# Nanobody variants against an actinomycete YlxR domain-containing protein

The target, a YlxR domain-containing protein from Actinomycetes: MVKIDHSRARISNTRTCIGCGQRADRSALVRVVADRRAVGSVVPVPVVPDIRAVLPGRGAWLHPDADCLSKAIRRRAFGRALRLTQAVDTDAVQQFVADRHEGLDQTQR

The starting nanobody (VHH): QLQLVETGGGLVKPGGSLRLSCVVSGFTIFYFEMAWVRQAPGKELEWVSTISEFVGEIYYEDSVRGRFTISTDNAKNTLYLQMSSLKPEDTAVYYCARVRQGFRILEGLVGPWGQGTQVTVSS

Modelled complex:
């Protein structure tokens, strides 16, 4: 009789945040992917949020908050995690986090 | 609607001071690299200063370092440029703009643009 290890099954749903380095359930993170069409050009490679986690290619995971985003940018973690050697354009991810923060602020109009 | 409104320019004598303001609506400046750029009559656009408070970085073009100070007030979503020891060479229309992270400043400028604010330094 084969025992099913439920602890190992739950581990498969966790990912490491590239900002803080902590593991979290994938539902607490946002997946980000590179727009590979810009690889090999002189312009930075766009990194975009993949909210539904459906876009093809290598992805990385990030807590969608200011602290983890700042850490990831300062440490150049996007490029390393996505295996890119050129600069990355994180504008779309910055906008996603900014919009999420504004949506959670009950006092802003 | 994204909008940037520059104010605070004027006519001032050499050695004088001005404080420029850029009120931003439609996005939260804390999360982005923000810049002051300027254009003198008949000249190309010139970068002046950038701030990315989000990542803790401030940079100045060499000719203004020590005379100009860039800053933000996040509660007012406003970018500032405090200018002192002004010289005739600082005469220009000044604009604020967002810069895409990872780009060289003039190559990464993102619209929309405001009308700018005129700074004139003359005796």
């Amino acid at each position: 009789m084969v025992k099913i290890d439920h602890s190992r099954a739950r581990i498969s749903n966790t990912r490491t945040c590239i900002g803080c380095g902590q593991r979290a359930d994938r539902s607490a993170l946002v997946r980000v992917v590179a727009d590979r069409r810009a690889v090999g050009s002189v312009v930075p490679v766009p990194v975009v949020p993949d909210i539904r986690a459906v876009l093809p290619g290598r992805g990385a995971w990030l807590h969608p908050d200011a602290d983890c985003l700042s850490k990831a940018i300062r440490r150049r973690a996007f490029g390393r995690a996505l295996r890119l050697t050129q600069a990355v354009d994180t504008d779309a991810v910055q906008q996603f986090v900014a919009d999420r923060h504004e949506g959670l602020d009950q006092t802003q109009r | 609607q994204l909008q940037l409104v520059e104010t605070g320019g004027g006519l001032v004598k050499p050695g004088g001071s001005l404080r420029l303001s850029c009120v931003v609506s439609g996005f939260t400046i804390f999360y982005f690299e923000m810049a002051w750029v300027r254009q003198a009559p008949g000249k190309e656009l010139e970068w002046v200063s950038t701030i990315s408070e989000f990542v803790g970085e401030i940079y100045y073009e060499d000719s203004v370092r020590g005379r100009f100070t860039i800053s933000t007030d996040n509660a007012k979503n406003t970018l500032y440029l405090q200018m002192s020891s002004l010289k005739p060479e600082d005469t220009a229309v000044y604009y604020c703009a967002r810069v895409r992270q990872g780009f060289r400043i003039l190559e990464g400028l993102v619209g929309p643009w405001g009308q700018g604010t005129q700074v004139t330094v003359s005796s």

The site was mostly helical, formed by target residues from Ala66 to Arg74 and from Asp91 to Glu102, with loops contributing Pro44 and Ala87 to Thr90. The binder's CDR1 lay mainly along the second of those stretches and CDR2 along the first, while CDR3 reached the target's Pro44, Ile73 and acidic pair Asp89 and Asp91. Numbering is sequential along each chain and follows no antibody scheme.

All structures, and the effect of every replacement, were computed rather than measured.

1. With F30L in place, the binder was predicted to fall far short of the running best, here the starting design. Phe30 in CDR1 had only grazed the target's Ala66, yet with leucine the binder could not be placed reliably. So slight a contact does not explain the loss, though the ring may have supported the shape of the loop.

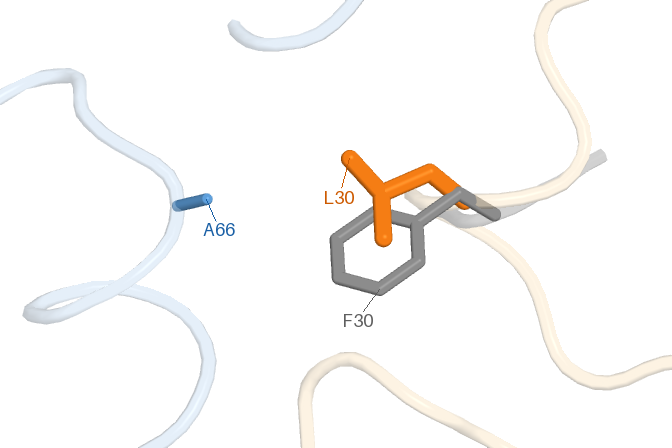
F30L beside target Ala66, with the old side chain in gray, the new one in orange and the target residue in blue. Each close-up shows one of several predicted models, with close polar atoms joined by dashes; the description keeps to bonds found in a majority of the models.

2. Consider F32D. Relative to the running best, predicted affinity was sharply lowered. Phe32 in CDR1 had rested against the target's Gln94, Gln95 and Ala98, and the variant had no dependable binding mode. Aspartate probably covered too little of this helix, and it would also bring a negative charge near the target's Asp91.

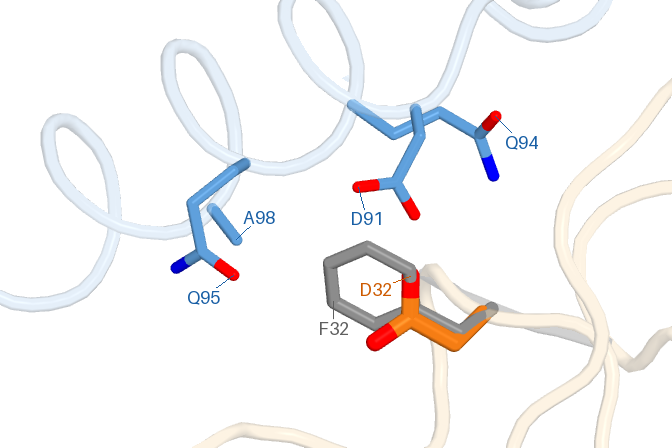
F32D laid onto the earlier design's pose, with target Asp91, Gln94, Gln95 and Ala98.

3. For the T28R and G102A variant, modelled binding was far worse. The binder's Thr28 had brushed target Glu102, and its Gly102, in CDR3, had lightly touched target Pro44, Ala87 and Val88. The new complex was too uncertain to interpret. Glycine permits close approaches and backbone angles that alanine does not, but this design alone could not separate the two replacements.

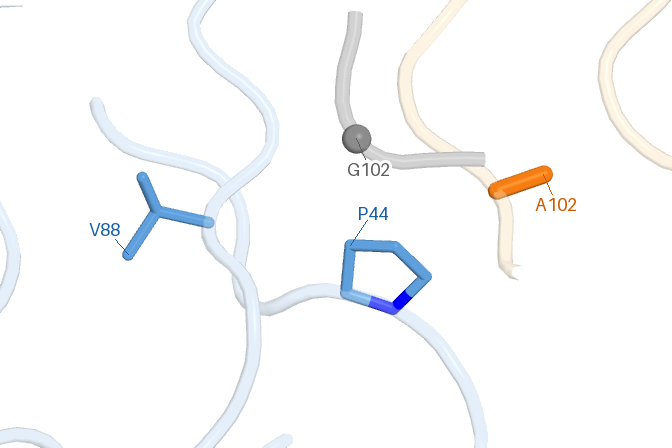
G102A superposed on the earlier pose, near target Pro44 and Val88.

4. Carrying V55Y and F103K, the binder was predicted to underperform the running best by a wide margin. Its Val55 had sat against target Ile73 and Arg74, and its Phe103 against target Pro44 and Asp89. No trustworthy arrangement emerged for the variant. Tyrosine may have crowded the helix, lysine may have been a poor substitute for a ring against proline, or both.

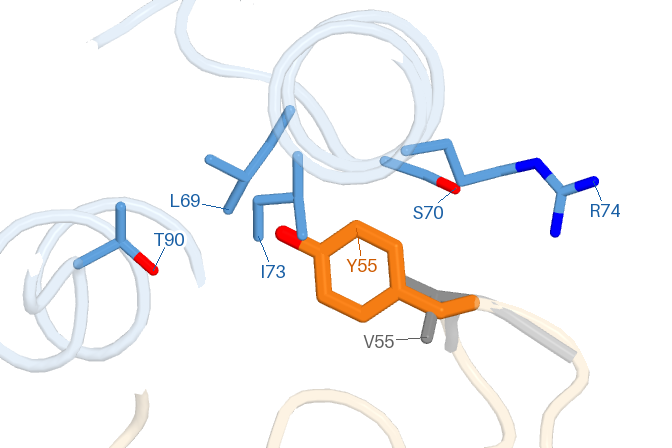
V55Y laid onto the earlier pose, among target Leu69, Ser70, Ile73, Arg74 and Thr90.

5. Take Q101L together with G102L. Computed affinity dropped far below that of the running best. In CDR3, Gln101 had leaned on target Ile73 while Gly102 skimmed the target's loops, and with two leucines the binder's position became uncertain. Losing a polar amide and adding bulk at a glycine were both plausible causes.

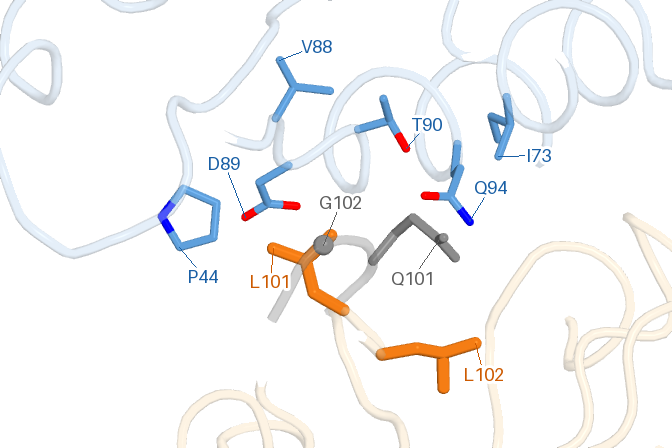
Q101L and G102L with target Pro44, Ile73, Val88, Asp89, Thr90 and Gln94.

6. For the Y31F variant, the interface was predicted to bind better, and this design became the running best. Like the tyrosine, the binder's Phe31 nestled among target Ala66, Val97, Ala98 and His101 and made a backbone hydrogen bond to Gln94. Elsewhere, binder Arg98 lost its hydrogen bond to target Gln95, so the contacts do not account for the gain. Perhaps this largely nonpolar patch offered the tyrosine hydroxyl little in return for shedding its water.

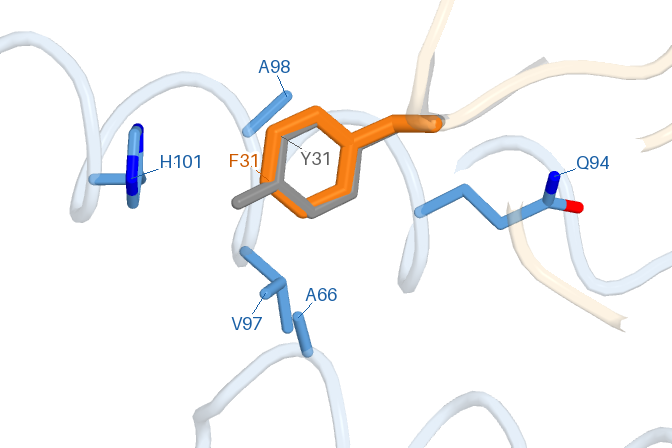
Y31F among target Ala66, Gln94, Val97, Ala98 and His101.

7. With F30W in place, the binder underperformed the running best in the prediction. Tryptophan pressed more fully against target Ala66 than phenylalanine had, but the binder's Phe54 lost its packing with target Ala66, Leu69 and Ser70. The larger ring seems to have gained its contact at the expense of CDR2.

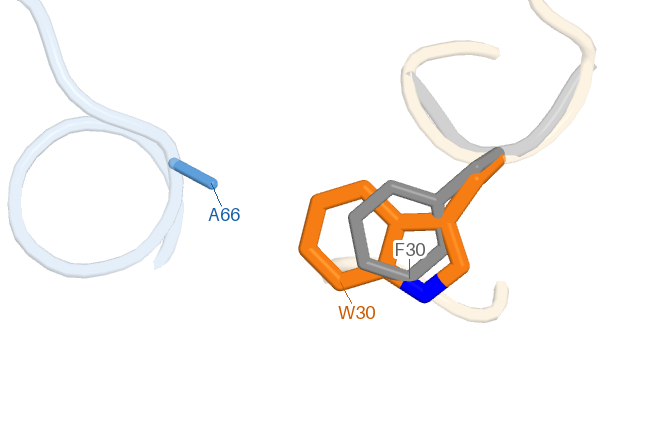
F30W next to target Ala66.

8. Consider F31P. Expected affinity was greatly reduced relative to the running best. The replacement removed the ring that had met target Ala66, Val97, Ala98 and His101, and the binder could no longer be docked with confidence. Proline also restricts the backbone, which may have disturbed the main-chain hydrogen bond to target Gln94.

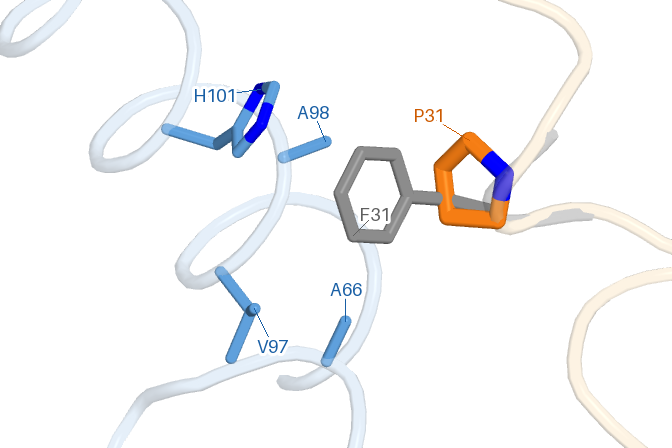
F31P superposed on the earlier pose, with target Ala66, Val97, Ala98 and His101.

9. For the V99F and I105G variant, modelled binding improved, and both replacements joined Y31F in the running best. Neither CDR3 position had a consistent contact with the target before or after. Nearby, binder Arg98 recovered its hydrogen bond to target Gln95, and binder Arg100 took over from Phe103 in packing against target Asp89. This suggests an indirect effect through the conformation of CDR3, which cannot be assigned to either replacement alone.

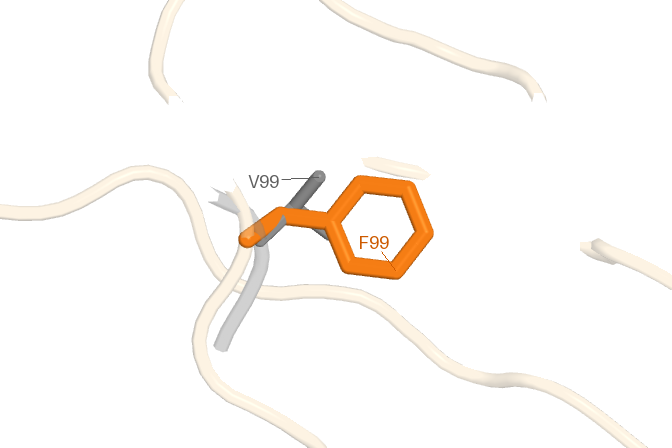
V99F, with no target residue close enough to be drawn.

10. With Q101F, the binder was predicted to do far worse than the running best. By this stage its Gln101 lay against target Ile73 and Gln94 and was hydrogen bonded to the latter. Phenylalanine kept only the Ile73 contact. The position apparently needed a polar partner for Gln94, which a hydrocarbon ring could not supply.

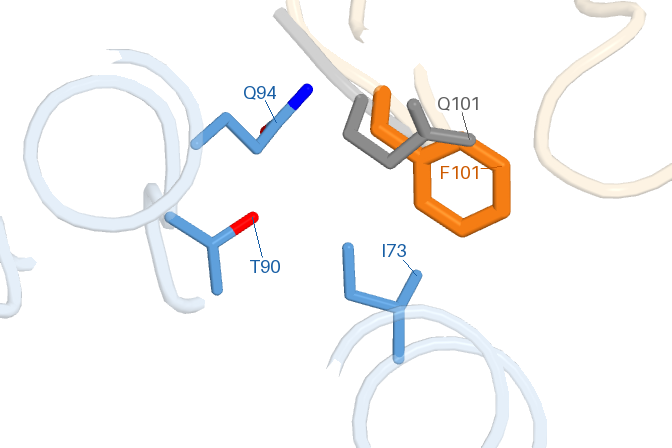
Q101F beside target Ile73, Thr90 and Gln94.

11. Next came F103R, which lowered predicted affinity relative to the running best. Arginine still lay against target Pro44, as the ring had, but binder Gln101 lost both its packing and its hydrogen bond with target Gln94. A flat aromatic ring suits a proline surface, and here it may also have steadied the neighbouring part of CDR3.

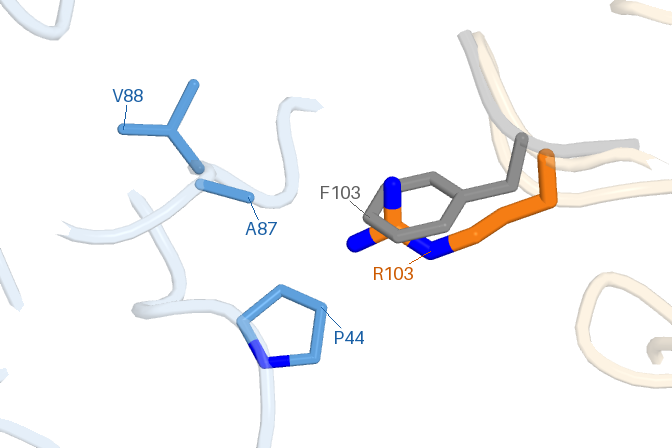
F103R near target Pro44, Ala87 and Val88.

12. For the F27N variant, the interface was computed to bind worse. The binder's Phe27 had made only glancing contact with target Glu102. Asparagine formed a hydrogen bond to target Gln95, but the one that binder Thr28 was by then making to Glu102 disappeared. The ring may have mattered chiefly for organising the start of CDR1.

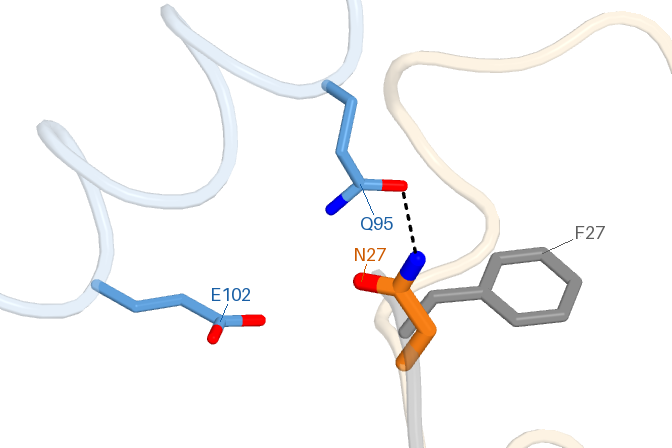
F27N with target Gln95 and Glu102.

13. With F54M in place, the binder was predicted to outperform the running best, and the replacement was carried forward. Phe54 in CDR2 had been lying across target Leu69, Ser70 and Ile73. Methionine settled against Ala66 and Leu69 and preserved the backbone hydrogen bond to Ser70. Its flexible, nonpolar side chain may have followed the helix surface more comfortably than a rigid ring.

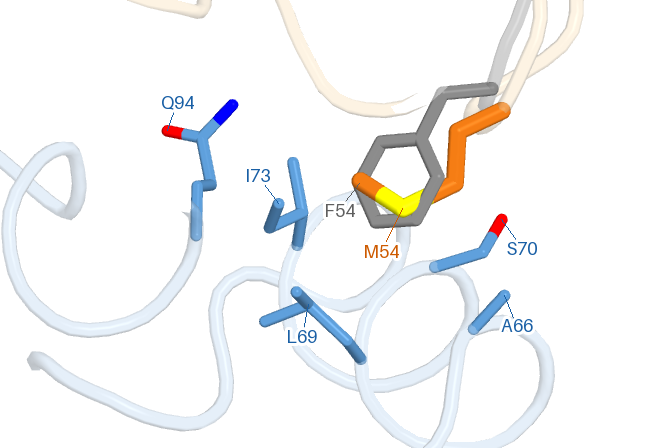
F54M among target Ala66, Leu69, Ser70, Ile73 and Gln94.

14. Consider F31L. Modelled affinity fell far below that of the running best. Leucine retained the contacts with target Ala66, Val97 and Ala98 and the backbone hydrogen bond to Gln94, but did not reach His101. The binder also lost the bond from Thr28 to target Glu102 and the contact of Met54 with target Ala66. Hydrophobicity alone appeared insufficient without the reach and flat face of the ring.

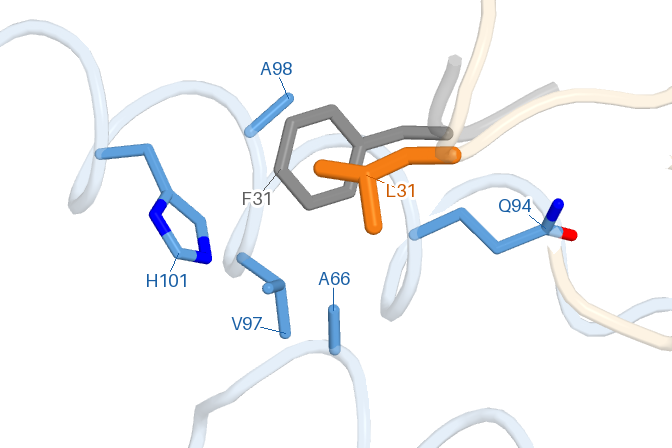
F31L with target Ala66, Gln94, Val97, Ala98 and His101.

15. For the F31S variant, predicted binding was much weaker. No reliable complex was obtained, so the new contacts could not be read. A small, polar serine would presumably leave bare the target patch of Ala66, Val97, Ala98 and His101 that phenylalanine had covered, in keeping with the proline and leucine results.

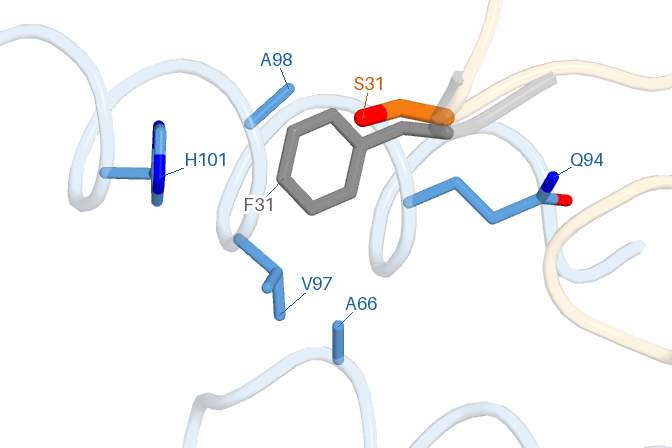
F31S laid onto the earlier pose, facing target Ala66, Gln94, Val97, Ala98 and His101.

16. With F30V, the binder was expected to underperform the running best. Valine lost the light touch of Phe30 on target Ala66, and binder Met54 exchanged its Ala66 contact for one with target Gln94. Both tryptophan and valine had now altered the packing of binder residue 54, suggesting that Phe30 helped to position CDR2.

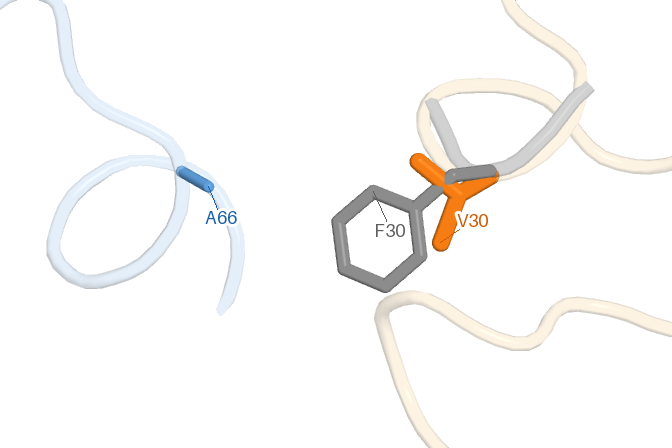
F30V beside target Ala66.

17. Take E33R together with Q101T. Predicted affinity was steeply lowered relative to the running best. Binder Glu33 had grazed target Gln94, while Gln101 had bonded to it and touched Ile73. The variant sat differently on the target, with Arg33 hydrogen bonded to target Gln95, and Thr101 bonded to target Asp91 and resting against Gln95. These new bonds apparently did not compensate for leaving the earlier arrangement, and the share of each replacement was unresolved.

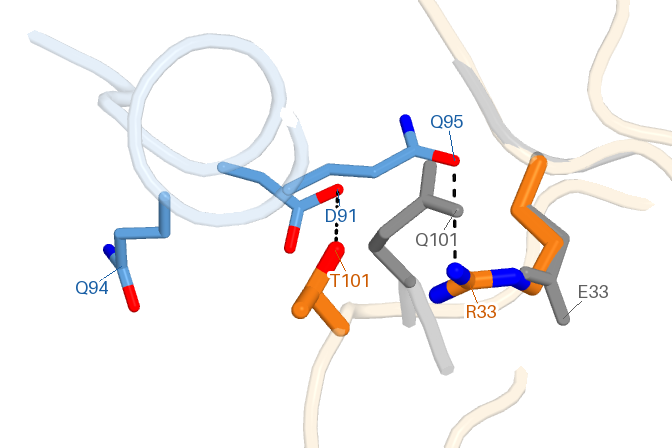
Q101T and E33R with target Asp91, Gln94 and Gln95, the old binder laid onto the new pose.

18. For the T28R variant, the interface was predicted to bind about as well as before, and the running best kept its threonine. The hydrogen bond to target Glu102 gave way to a marginal contact, with no salt bridge despite the opposite charges. This tolerance points to G102A as the likelier cause of the loss in design 3, although that replacement was never tried alone and the background had since changed.

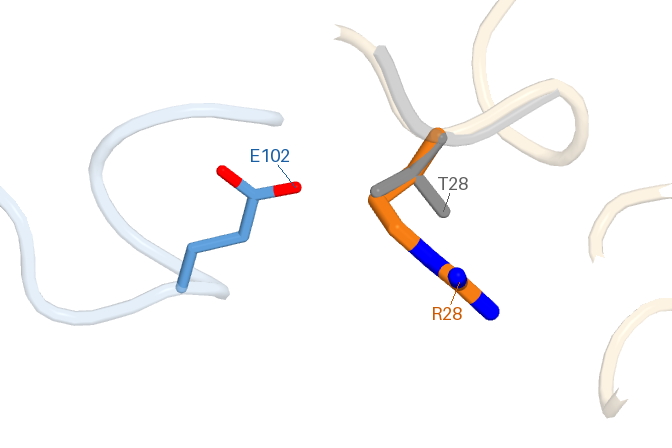
T28R next to target Glu102.

19. With F32N and V55D in place, the binder fell far behind the running best in the prediction. Its Phe32 had covered target Gln94, Gln95 and Ala98, and its Val55 had met target Ile73 and Arg74, with a backbone hydrogen bond to the arginine. The variant had no well-defined placement. Both replacements put polar groups where nonpolar ones had packed, and any attraction between aspartate and Arg74 was seemingly too little to rescue the pair.

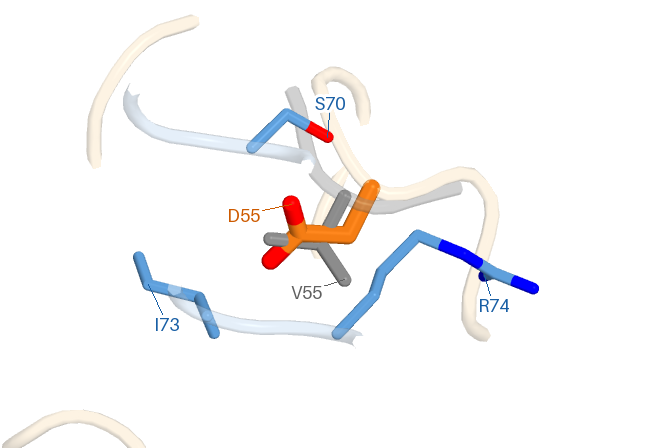
V55D superposed on the earlier pose, near target Ser70, Ile73 and Arg74.

The best design overall was design 13, which carried Y31F, F54M, V99F and I105G. It was predicted to bind far better than the start, and its interface was modelled with confidence.

Its sequence: QLQLVETGGGLVKPGGSLRLSCVVSGFTIFFFEMAWVRQAPGKELEWVSTISEMVGEIYYEDSVRGRFTISTDNAKNTLYLQMSSLKPEDTAVYYCARFRQGFRGLEGLVGPWGQGTQVTVSS

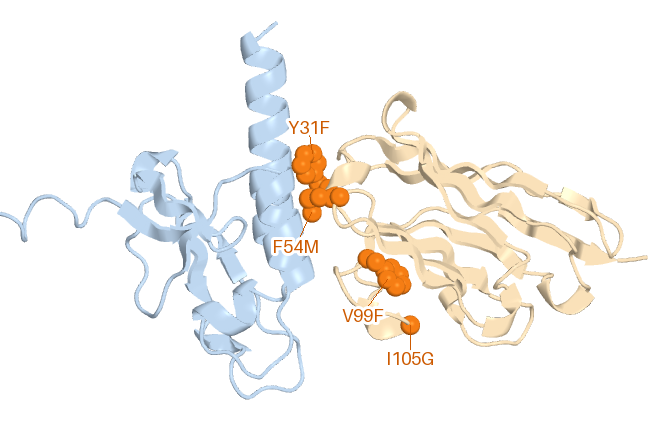
The whole final complex, with the target in pale blue, the binder in pale orange and the side chains that differ from the start as orange spheres.

Taken together, the predictions favored a binder that laid nonpolar side chains along the target's helices. In CDR1 that meant phenylalanine at 31, against target Ala66, Val97, Ala98 and His101, where tyrosine did less well and leucine, serine and proline far less. Beside it, Phe32 covered target Gln94, Gln95 and Ala98. In CDR2, methionine was preferred to phenylalanine at 54, against target Ala66 and Leu69, while Val55, only ever replaced alongside another residue, met target Ile73 and Arg74.

In CDR3 the predictions favored glutamine at 101, bonded to target Gln94, and phenylalanine at 103, against target Pro44. The binder's Arg98 and Arg100 formed salt bridges with target Asp91 and Asp89 respectively, though neither arginine was varied. Binder residues with little or no contact counted too: Phe27, Phe30, the pairing of Phe99 with Gly105, and probably Gly102 were all favored, whereas position 28 accepted threonine or arginine. The changes to avoid, on these predictions, were removing the CDR1 rings, enlarging residue 30 to tryptophan, putting aspartate at 32 or arginine at 103, and giving up the amide at 101.